The target was Homeodomain-only protein: MSTETASGPTEDQVEILEYNFNKVNKHPDPTTLCLIAAEAGLSEEETQKWFKQRLAQWRRSEGLPSECRSVTD

The starting antibody Fv, with its heavy chain (HC) and light chain (LC) each numbered sequentially, was: VH: QVQLVQSGAEVKKPGASVKVSCKASGYTFTSYLIHWVRQAPGQGLEWMGWISPKSGVTNYTQMFQGRVTMTRDTSISTAYMEVSRLRSDDTAVYYCARRLLLKSPNGPLGVWGKGTTVTVSS VL: QSALTQPPSASGSPGQSVTISCTGTSSDVRDFDYVSWYQQHPGKAPKLMIYEVSKRPSGVPDRFSGSKSGNTASLTVSGLQAEDEADYYCSSPGPDYTLVFGGGTKLTVL

A model of the two together, with the target as the first chain:
């Protein structure tokens, strides 16, 4: 979650990143990452870090059916 | 107030180069891509490419194959577009434009310069 | 690159409604959530009228509206006025973070 502080992408930048994560590519190659970073107004390093963290979060939410995973299954 | 102010009209001969400037004001120049769009007389809009003012990364349409260079100078909030080896069919109005909102991917182009007419004649 | 097809012309009488279509010619239909429309009067820069299919920037009258169905976006101009006579362009994201414009539609107010 972005804030107005100097750390992390802003809310507007996150909207660009979320579009790309959800609709284009969850694990972009270096060339695509460069273009996403340019569009969002972020460095490639910040963009790569965001995608890595976001993918881990998405995988946890997929595995969070561990509550819905149900002990009985 | 957000503005993009472009350099004046140019008349060039075939084989020459032209460099059009686009000075931004009223916003954080490094936060928005600058797009370049041209329009030949009586023709439609033709997207040429964009530049990130923050990183200098560019993305060009393939049609211009090594003839277009987009640059910027962040100290004066100015983007540049240069076309080399001009041909008569490069005669057009050249626009710079910026996205309306930071959060809208891939455009929409909400802020436009007034255009720079480049005439290439022998 | 995707191509966008528009009719070359459209017309209507003052007070009527006119709809201009924009059809994608490629398989990249998912980008049609981000179709924009531009109005251009002779000798002037384009002006953004609609973005993200149906949203209006501040200052654009609500008689300009947009929609889509499948690979076709539509701009509807209701309550036509003489000043609406202009060229209209649709635009969509293309492949590899490019931008694509349609060929344009000349709207005549009769």
């Amino acid at each position: 979650m972005s804030t107005e502080t100097a750390s992390g992408p802003t809310e507007d930048q996150v909207e660009i990143l979320e579009y790309n994560f959800n609709k284009v590519n969850k694990h972009p190659d270096p060339t695509t990452l460069c273009l996403i970073a340019a569009e969002a107004g972020l460095s490639e390093e910040e963009t790569q870090k965001w995608f890595k963290q976001r993918l881990a979060q998405w995988r946890r939410s997929e595995g969070l059916p561990s509550e819905c995973r149900s002990v009985t299954d | 107030q957000v503005q993009l102010v472009q350099s004046g009209a140019e008349v060039k001969k075939p084989g020459a180069s032209v460099k059009v400037s686009c000075k931004a004001s009223g916003y954080t120049f490094t936060s928005y891509l600058i797009h370049w769009v041209r329009q030949a007389p009586g023709q439609g809009l033709e997207w040429m490419g964009w530049i990130s003012p923050k990183s200098g990364v560019t993305n060009y349409t393939q049609m211009f194959q090594g003839r277009v260079t987009m640059t910027r100078d962040t100290s004066i909030s100015t983007a540049y577009m240069e076309v080399s080896r001009l041909r008569s069919d490069d005669t057009a109005v050249y626009y710079c434009a910026r996205r309306l909102l930071l959060k809208s991917p891939n455009g929409p182009l909400g802020v436009w310069g007034k255009g720079t007419t480049v005439t290439v004649s022998s | 690159q995707s191509a966008l097809t528009q009719p070359p012309s459209a017309s209507g009488s003052p007070g009527q409604s006119v709809t201009i279509s924009c059809t994608g010619t490629s398989s990249d239909v998912r980008d049609f959530d981000y179709v924009s429309w531009y109005q251009q009067h002779p000798g002037k820069a384009p002006k953004l009228m609609i973005y993200e299919v149906s949203k209006r920037p501040s200052g654009v009258p609500d008689r300009f509206s947009g929609s889509k169905s499948g690979n076709t976006a539509s701009l509807t101009v209701s309550g036509l006025q003489a000043e609406d006579e202009a060229d209209y362009y649709c635009s969509s994201p293309g492949p590899d973070y490019t931008l694509v414009f349609g060929g344009g539609t000349k709207l005549t107010v009769l």

Every structure and binding outcome described here came from computation, not from experiment.

## Round 1: HC Ser52 and LC Asp33

According to the structural model, mutating HC serine 52 to proline and LC aspartate 33 to phenylalanine sharply decreased binding. In the parent, the best design so far, Ser52 in CDR-H2 rested against target Ala38, and Asp33 in CDR-L1 formed a salt bridge with target Lys23. The variant could not be placed reliably and was dropped. Proline may have distorted its loop, and phenylalanine could not supply the charge.

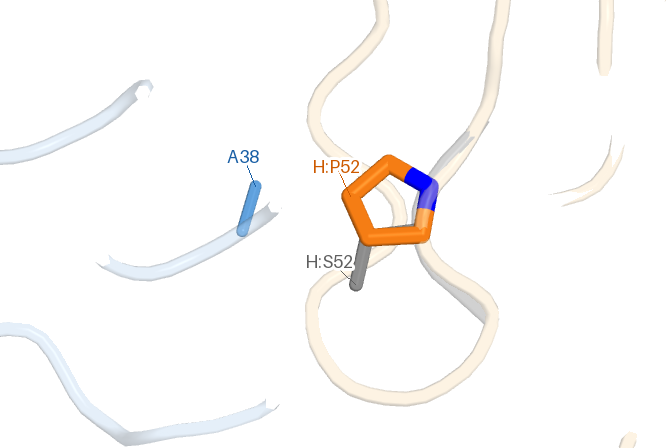
HC serine 52 to proline, overlaid on the parent's pose near target Ala38, with the old side chain gray, the new one orange and target residues blue. Here and below, any dashes link polar atoms that lie close in one sampled model; the text goes by what most predictions agree on, which may be fewer bonds.

## Round 2: HC Ser52 and Pro105

The variant with HC serine 52 to glutamate and HC proline 105 to alanine was predicted to engage the target far less strongly than the parent did. Pro105, in CDR-H3, had lain against target Ile16 and Tyr19. No dependable pose emerged, but a longer, charged side chain plausibly fitted poorly beside target Ala38.

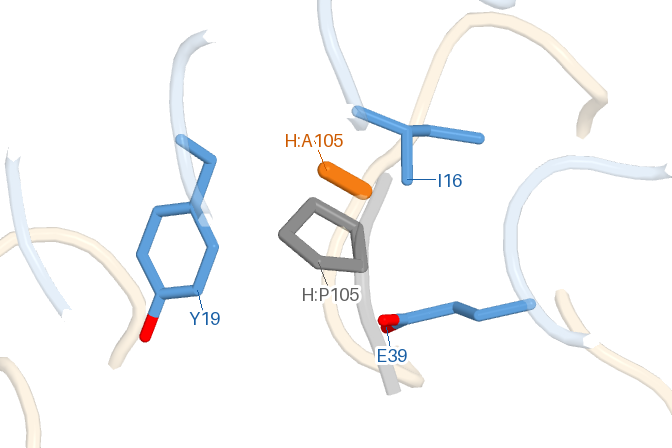
HC proline 105 to alanine, with target Ile16, Tyr19 and Glu39.

## Round 3: HC Lys54 and Asn106

Had the binder taken on HC lysine 54 to threonine and HC asparagine 106 to aspartate, the predicted result would have been a loss of binding. Lys54 had touched target Gly41 and hydrogen-bonded to its backbone, whereas threonine made no lasting contact. Asp106 kept a backbone hydrogen bond to target Glu39 and added a hydrogen bond to target Tyr19, but its negative charge close to Glu39 was probably unfavorable.

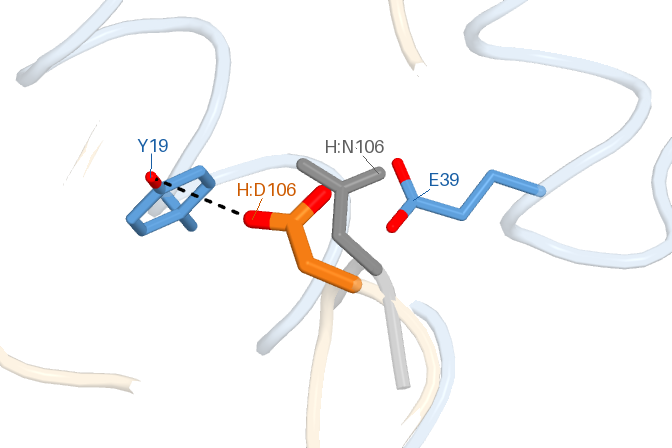
HC asparagine 106 to aspartate, with target Tyr19 and Glu39.

## Round 4: HC Arg99 and Leu102

Where HC arginine 99 to alanine and HC leucine 102 to tyrosine were introduced, predicted affinity fell steeply. In the parent's CDR-H3, Arg99 donated a hydrogen bond to the backbone of target Glu39, and Leu102 leaned on target Asp12. Alanine's side chain could not make that bond, though with the pose uncertain, tyrosine's bulk remained a suspect too.

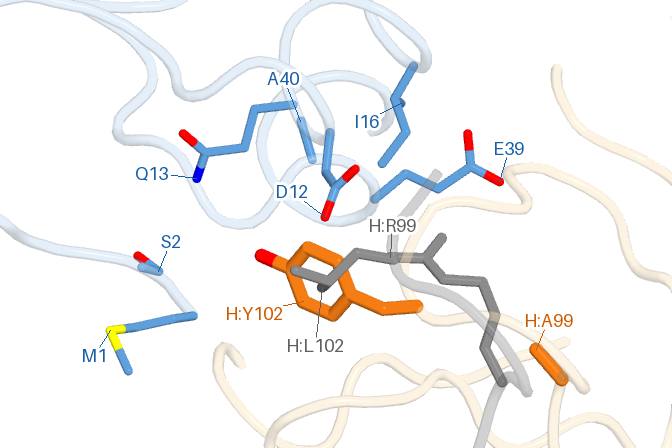
HC leucine 102 to tyrosine and arginine 99 to alanine, with target residues including Asp12, Ile16 and Glu39.

## Round 5: HC Ser52 and LC Asp31

The model indicated that HC serine 52 to arginine with LC aspartate 31 to threonine greatly decreased binding. Asp31 had only grazed target Tyr19, while Ser52 sat directly against target Ala38. No trustworthy pose was found, and crowding by the long arginine seemed the likelier cause.

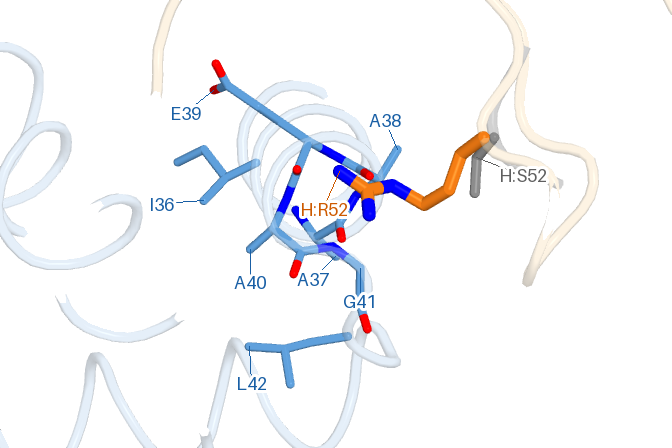
HC serine 52 to arginine, overlaid on the parent's pose, with target Ile36 through Leu42.

## Round 6: HC Asn59 and Leu102

Carrying HC asparagine 59 to lysine and HC leucine 102 to glycine, the binder was predicted to hold the target less strongly than the parent did. Lys59 gave up asparagine's faint contact with target Leu35, and Gly102 scarcely reached target Asp12. Removing the leucine side chain probably left that edge of the interface underfilled.

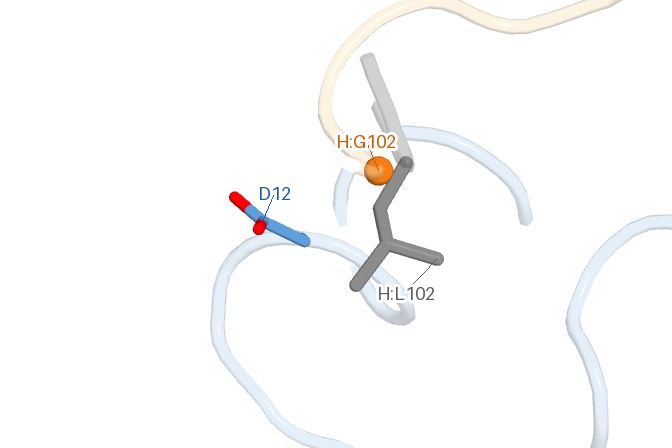
HC leucine 102 to glycine, with target Asp12.

## Round 7: LC Tyr34 and Asp96

Adopting LC tyrosine 34 to phenylalanine and LC aspartate 96 to phenylalanine would have cost binding, by the model's estimate. Phe34 still met target Tyr19, and Phe96 remained marginal to target Leu35. Elsewhere, LC Tyr97 gained contact with target Glu39, but HC Lys103 left target Glu15 and the salt bridge from LC Asp33 to target Lys23 broke. These indirect losses may have explained the decline.

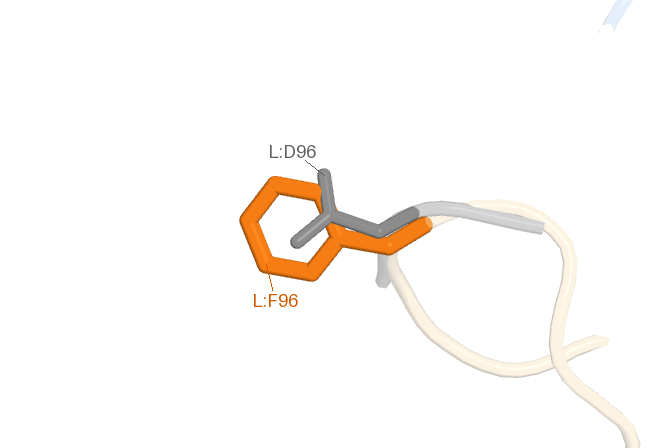
LC aspartate 96 to phenylalanine, with no target residue near enough to draw.

## Round 8: HC Val57 and LC Asp31

With HC valine 57 to tyrosine and LC aspartate 31 to asparagine, computed affinity slipped. Val57 had covered target Cys34 and Ala38; the larger ring traded Ala38 for target Leu35. Asn31 made no stable contact. Although LC Tyr97 reached target Glu39, both the HC Lys54 hydrogen bond to target Gly41 and the LC Asp33 salt bridge disappeared, suggesting a shifted fit.

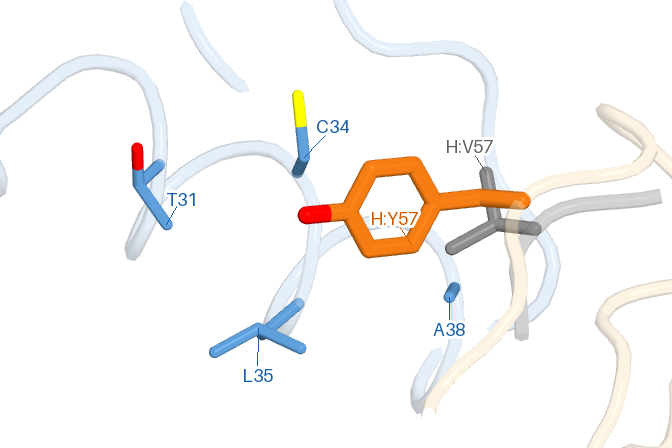
HC valine 57 to tyrosine, with target Thr31, Cys34, Leu35 and Ala38.

## Round 9: HC Leu33 and Pro105

In the structural model, HC leucine 33 to phenylalanine with HC proline 105 to valine severely decreased binding. Leu33, in CDR-H1, had fitted against target Ala38 and Glu39, and Pro105 against target Ile16 and Tyr19. Both replacements were hydrophobic, so shape may have been the problem, but no reliable pose was available to check this.

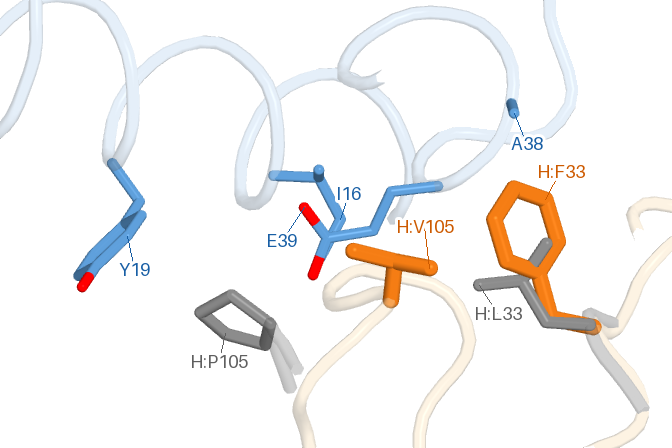
HC proline 105 to valine and leucine 33 to phenylalanine, overlaid on the parent's pose, with target Ile16, Tyr19, Ala38 and Glu39.

## Round 10: HC Ser52 and Leu102

The variant combining HC serine 52 to asparagine and HC leucine 102 to glycine was expected to bind much less strongly than the parent. Its position on the target was unresolved. Gly102 had still allowed a pose in round 6, which pointed toward Asn52: even modest extra bulk beside target Ala38 appeared unwelcome.

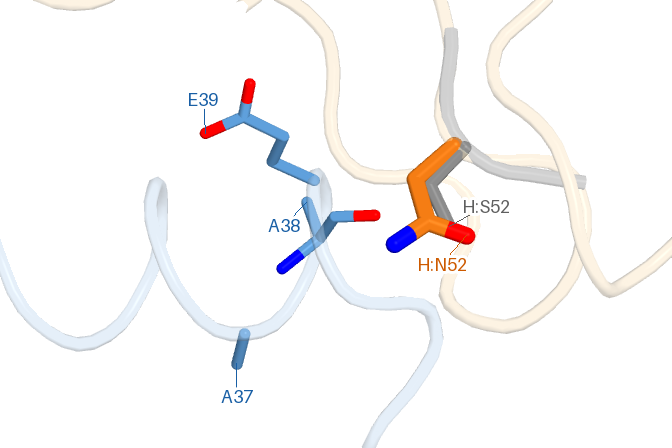
HC serine 52 to asparagine, overlaid on the parent's pose, with target Ala37, Ala38 and Glu39.

## Round 11: HC Lys54 and Pro105

Had the binder acquired HC lysine 54 to aspartate and HC proline 105 to leucine, a loss of binding would have been expected. Like threonine earlier, the short Asp54 let go of target Gly41. Leu105 kept target Tyr19 but exchanged target Ile16 for Glu39. HC Lys103 gained a salt bridge to target Glu15, apparently too little to compensate.

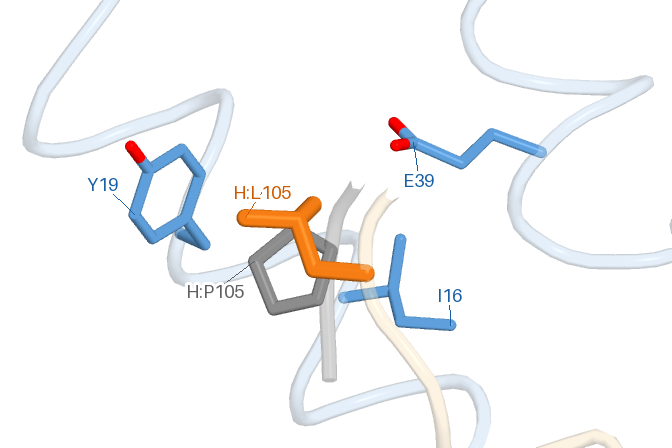
HC proline 105 to leucine, with target Ile16, Tyr19 and Glu39.

## Round 12: LC Tyr34 and Tyr97

Where LC tyrosine 34 to leucine and LC tyrosine 97 to lysine were made, predicted affinity climbed. Leu34 maintained contact with target Tyr19. In CDR-L3, Tyr97 had hydrogen-bonded to target Asn20 and packed against Asn20, Thr32, Leu35 and Ile36. Lysine retained the hydrogen bond and the Leu35 contact, and now lay along target Glu39 and formed a salt bridge with it. That charge pairing plausibly outweighed the lost aromatic packing, although the mutations were not tested separately. This variant became the parent.

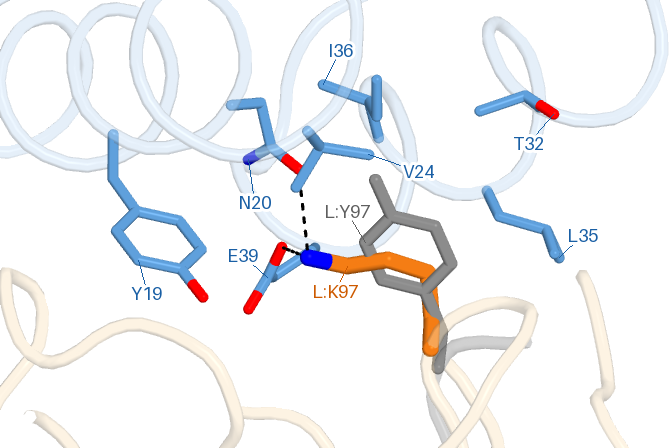
LC tyrosine 97 to lysine, with target residues including Asn20, Leu35 and Glu39.

## Round 13: LC Leu34 and Lys97

According to the model, LC leucine 34 to serine with LC lysine 97 to tyrosine drastically decreased binding. The small Ser34 hardly reached target Tyr19. Tyr97 kept the hydrogen bond to target Asn20 and packed broadly, but could not form the salt bridge to target Glu39. Either loss could have mattered, and new contacts from HC Lys54 to target Leu42 and HC Asn106 to target Tyr19 did not rescue the variant.

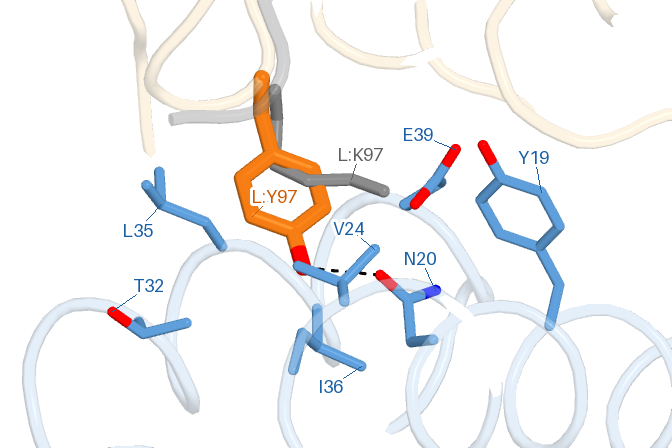
LC lysine 97 to tyrosine, with target residues including Asn20, Leu35, Ile36 and Glu39.

## Round 14: HC Pro105 and LC Leu34

The variant with HC proline 105 to alanine and LC leucine 34 to tyrosine was predicted to engage the target more strongly than the parent did. The restored Tyr34 spanned target Tyr19 and Lys23, where leucine had reached only Tyr19, and this wider coverage may have helped. Ala105 kept Tyr19 but released target Ile16, while LC Asp31 lost its hydrogen bond and packing with Tyr19. Alanine's acceptance here cast further suspicion on HC Glu52 in round 2. Both mutations passed into the new parent.

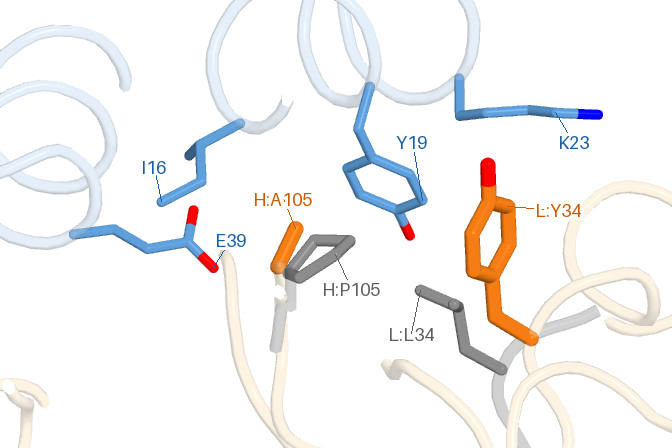
HC proline 105 to alanine and LC leucine 34 to tyrosine, with target Ile16, Tyr19, Lys23 and Glu39.

## Round 15: HC Thr58 and Lys103

Had the binder taken on HC threonine 58 to leucine and HC lysine 103 to arginine, predicted binding would have stayed about the same. Position 58 only brushed target Leu35 in either form. Arg103 kept lysine's packing against target Asp12 and Glu15 and added salt bridges to both. The contacts did not explain why this brought no gain, and the parent was retained.

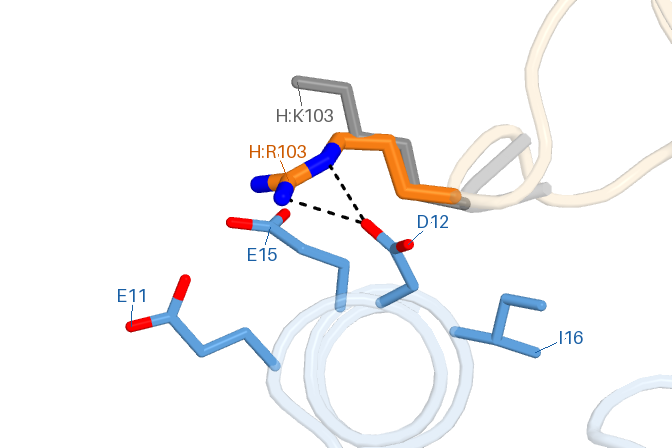
HC lysine 103 to arginine, with target Glu11, Asp12, Glu15 and Ile16.

## Round 16: HC Val57 and LC Arg30

Once HC valine 57 to tryptophan and LC arginine 30 to tyrosine were in place, modelled affinity plunged. Trp57 kept target Cys34 and Ala38 and added Leu35, while Tyr30 lost arginine's slight contact with target Lys23. LC Tyr34 also left Lys23, and LC Asp31 regained its hydrogen bond to target Tyr19. These modest changes hardly explained so large a drop, though an aromatic at HC position 57 had also accompanied a decline in round 8.

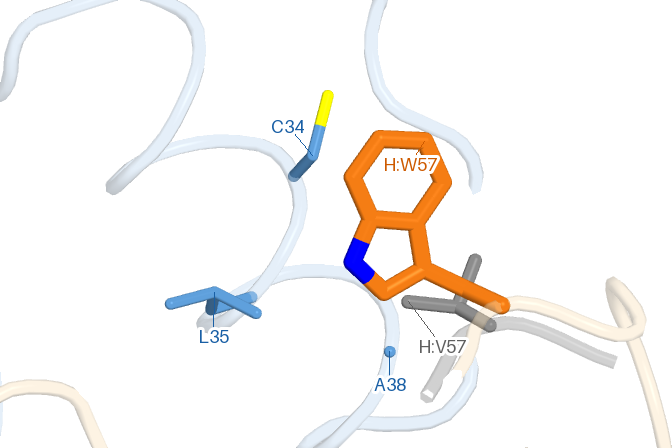
HC valine 57 to tryptophan, with target Cys34, Leu35 and Ala38.

## Round 17: HC Thr58 and LC Tyr34

The structural model had HC threonine 58 to aspartate with LC tyrosine 34 to leucine greatly decreasing binding. Asp58 lost its light touch on target Leu35, and Leu34 held target Tyr19 but not Lys23. HC Leu33 gained packing on target Ala38, as did LC Lys97 on target Glu39. The result echoed round 14 in favoring tyrosine, but leucine had been tolerated in round 12, so the new charge at position 58 may have shared the blame.

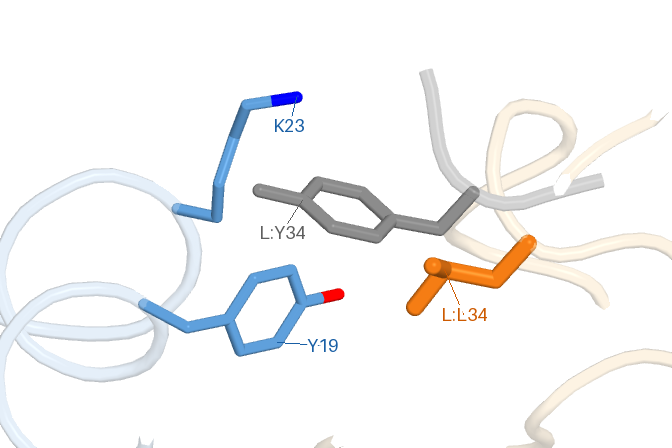
LC tyrosine 34 to leucine, with target Tyr19 and Lys23.

## Round 18: HC Ala105 and LC Arg30

With HC alanine 105 to leucine and LC arginine 30 to tyrosine, the binder was predicted to engage the target less strongly than the parent did. Leu105 added target Ile16 to its Tyr19 contact, and Tyr30 again made no lasting contact. HC Leu33, HC Lys54 and LC Asp31 picked up target Ala38, Leu42 and Tyr19, respectively. However, the hydrogen bonds from HC Lys54 to target Gly41 and HC Asn106 to target Glu39 vanished, as did HC Val57's contact with Ala38. The extra bulk may have displaced better interactions.

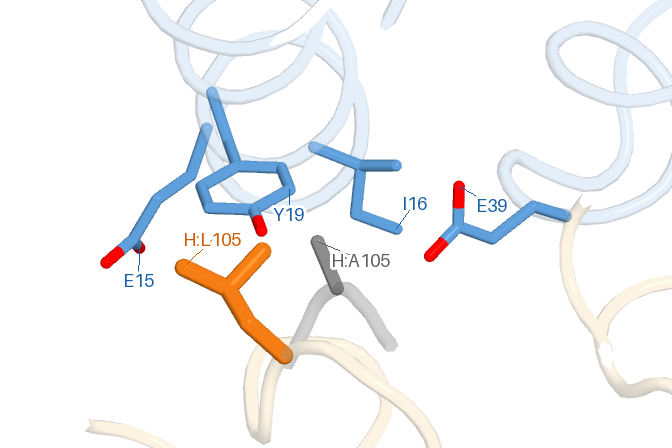
HC alanine 105 to leucine, with target Glu15, Ile16, Tyr19 and Glu39.

## What the predictions favored

The best design came from round 14: VH: QVQLVQSGAEVKKPGASVKVSCKASGYTFTSYLIHWVRQAPGQGLEWMGWISPKSGVTNYTQMFQGRVTMTRDTSISTAYMEVSRLRSDDTAVYYCARRLLLKSANGPLGVWGKGTTVTVSS VL: QSALTQPPSASGSPGQSVTISCTGTSSDVRDFDYVSWYQQHPGKAPKLMIYEVSKRPSGVPDRFSGSKSGNTASLTVSGLQAEDEADYYCSSPGPDKTLVFGGGTKLTVL

It differed from the start only by HC proline 105 to alanine and LC tyrosine 97 to lysine. Its predicted binding was far better, though the modelled interface was only moderately confident.

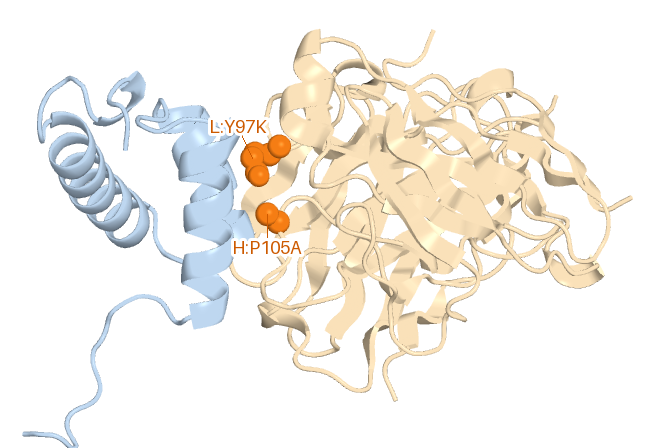
The final complex, with the target pale blue, the binder pale orange and side chains that differ from the start as orange spheres.

The predictions favored surrounding target Glu39 with complementary partners: a salt bridge from LC Lys97, which also hydrogen-bonded to target Asn20, hydrogen bonds from HC Arg99 and Asn106, and packing from HC Leu33. Target Tyr19 and Lys23 were best served by a small HC Ala105, an aromatic LC Tyr34 and an acidic LC Asp33. At target Asp12 and Glu15, HC Leu102 and a long basic residue at HC position 103 sufficed.

Along target Cys34, Leu35 and Ala38, the predictions favored the existing CDR-H2, with HC Trp50 and Asn59 providing packing, compact side chains at Ser52 and Val57, and a long Lys54 reaching the backbone of target Gly41. Since mutations always came in pairs, the warnings were inferences: avoid replacing HC Ser52 with anything bulkier, placing aromatics at HC position 57, shortening HC Lys54, or bringing negative charge near target Glu39.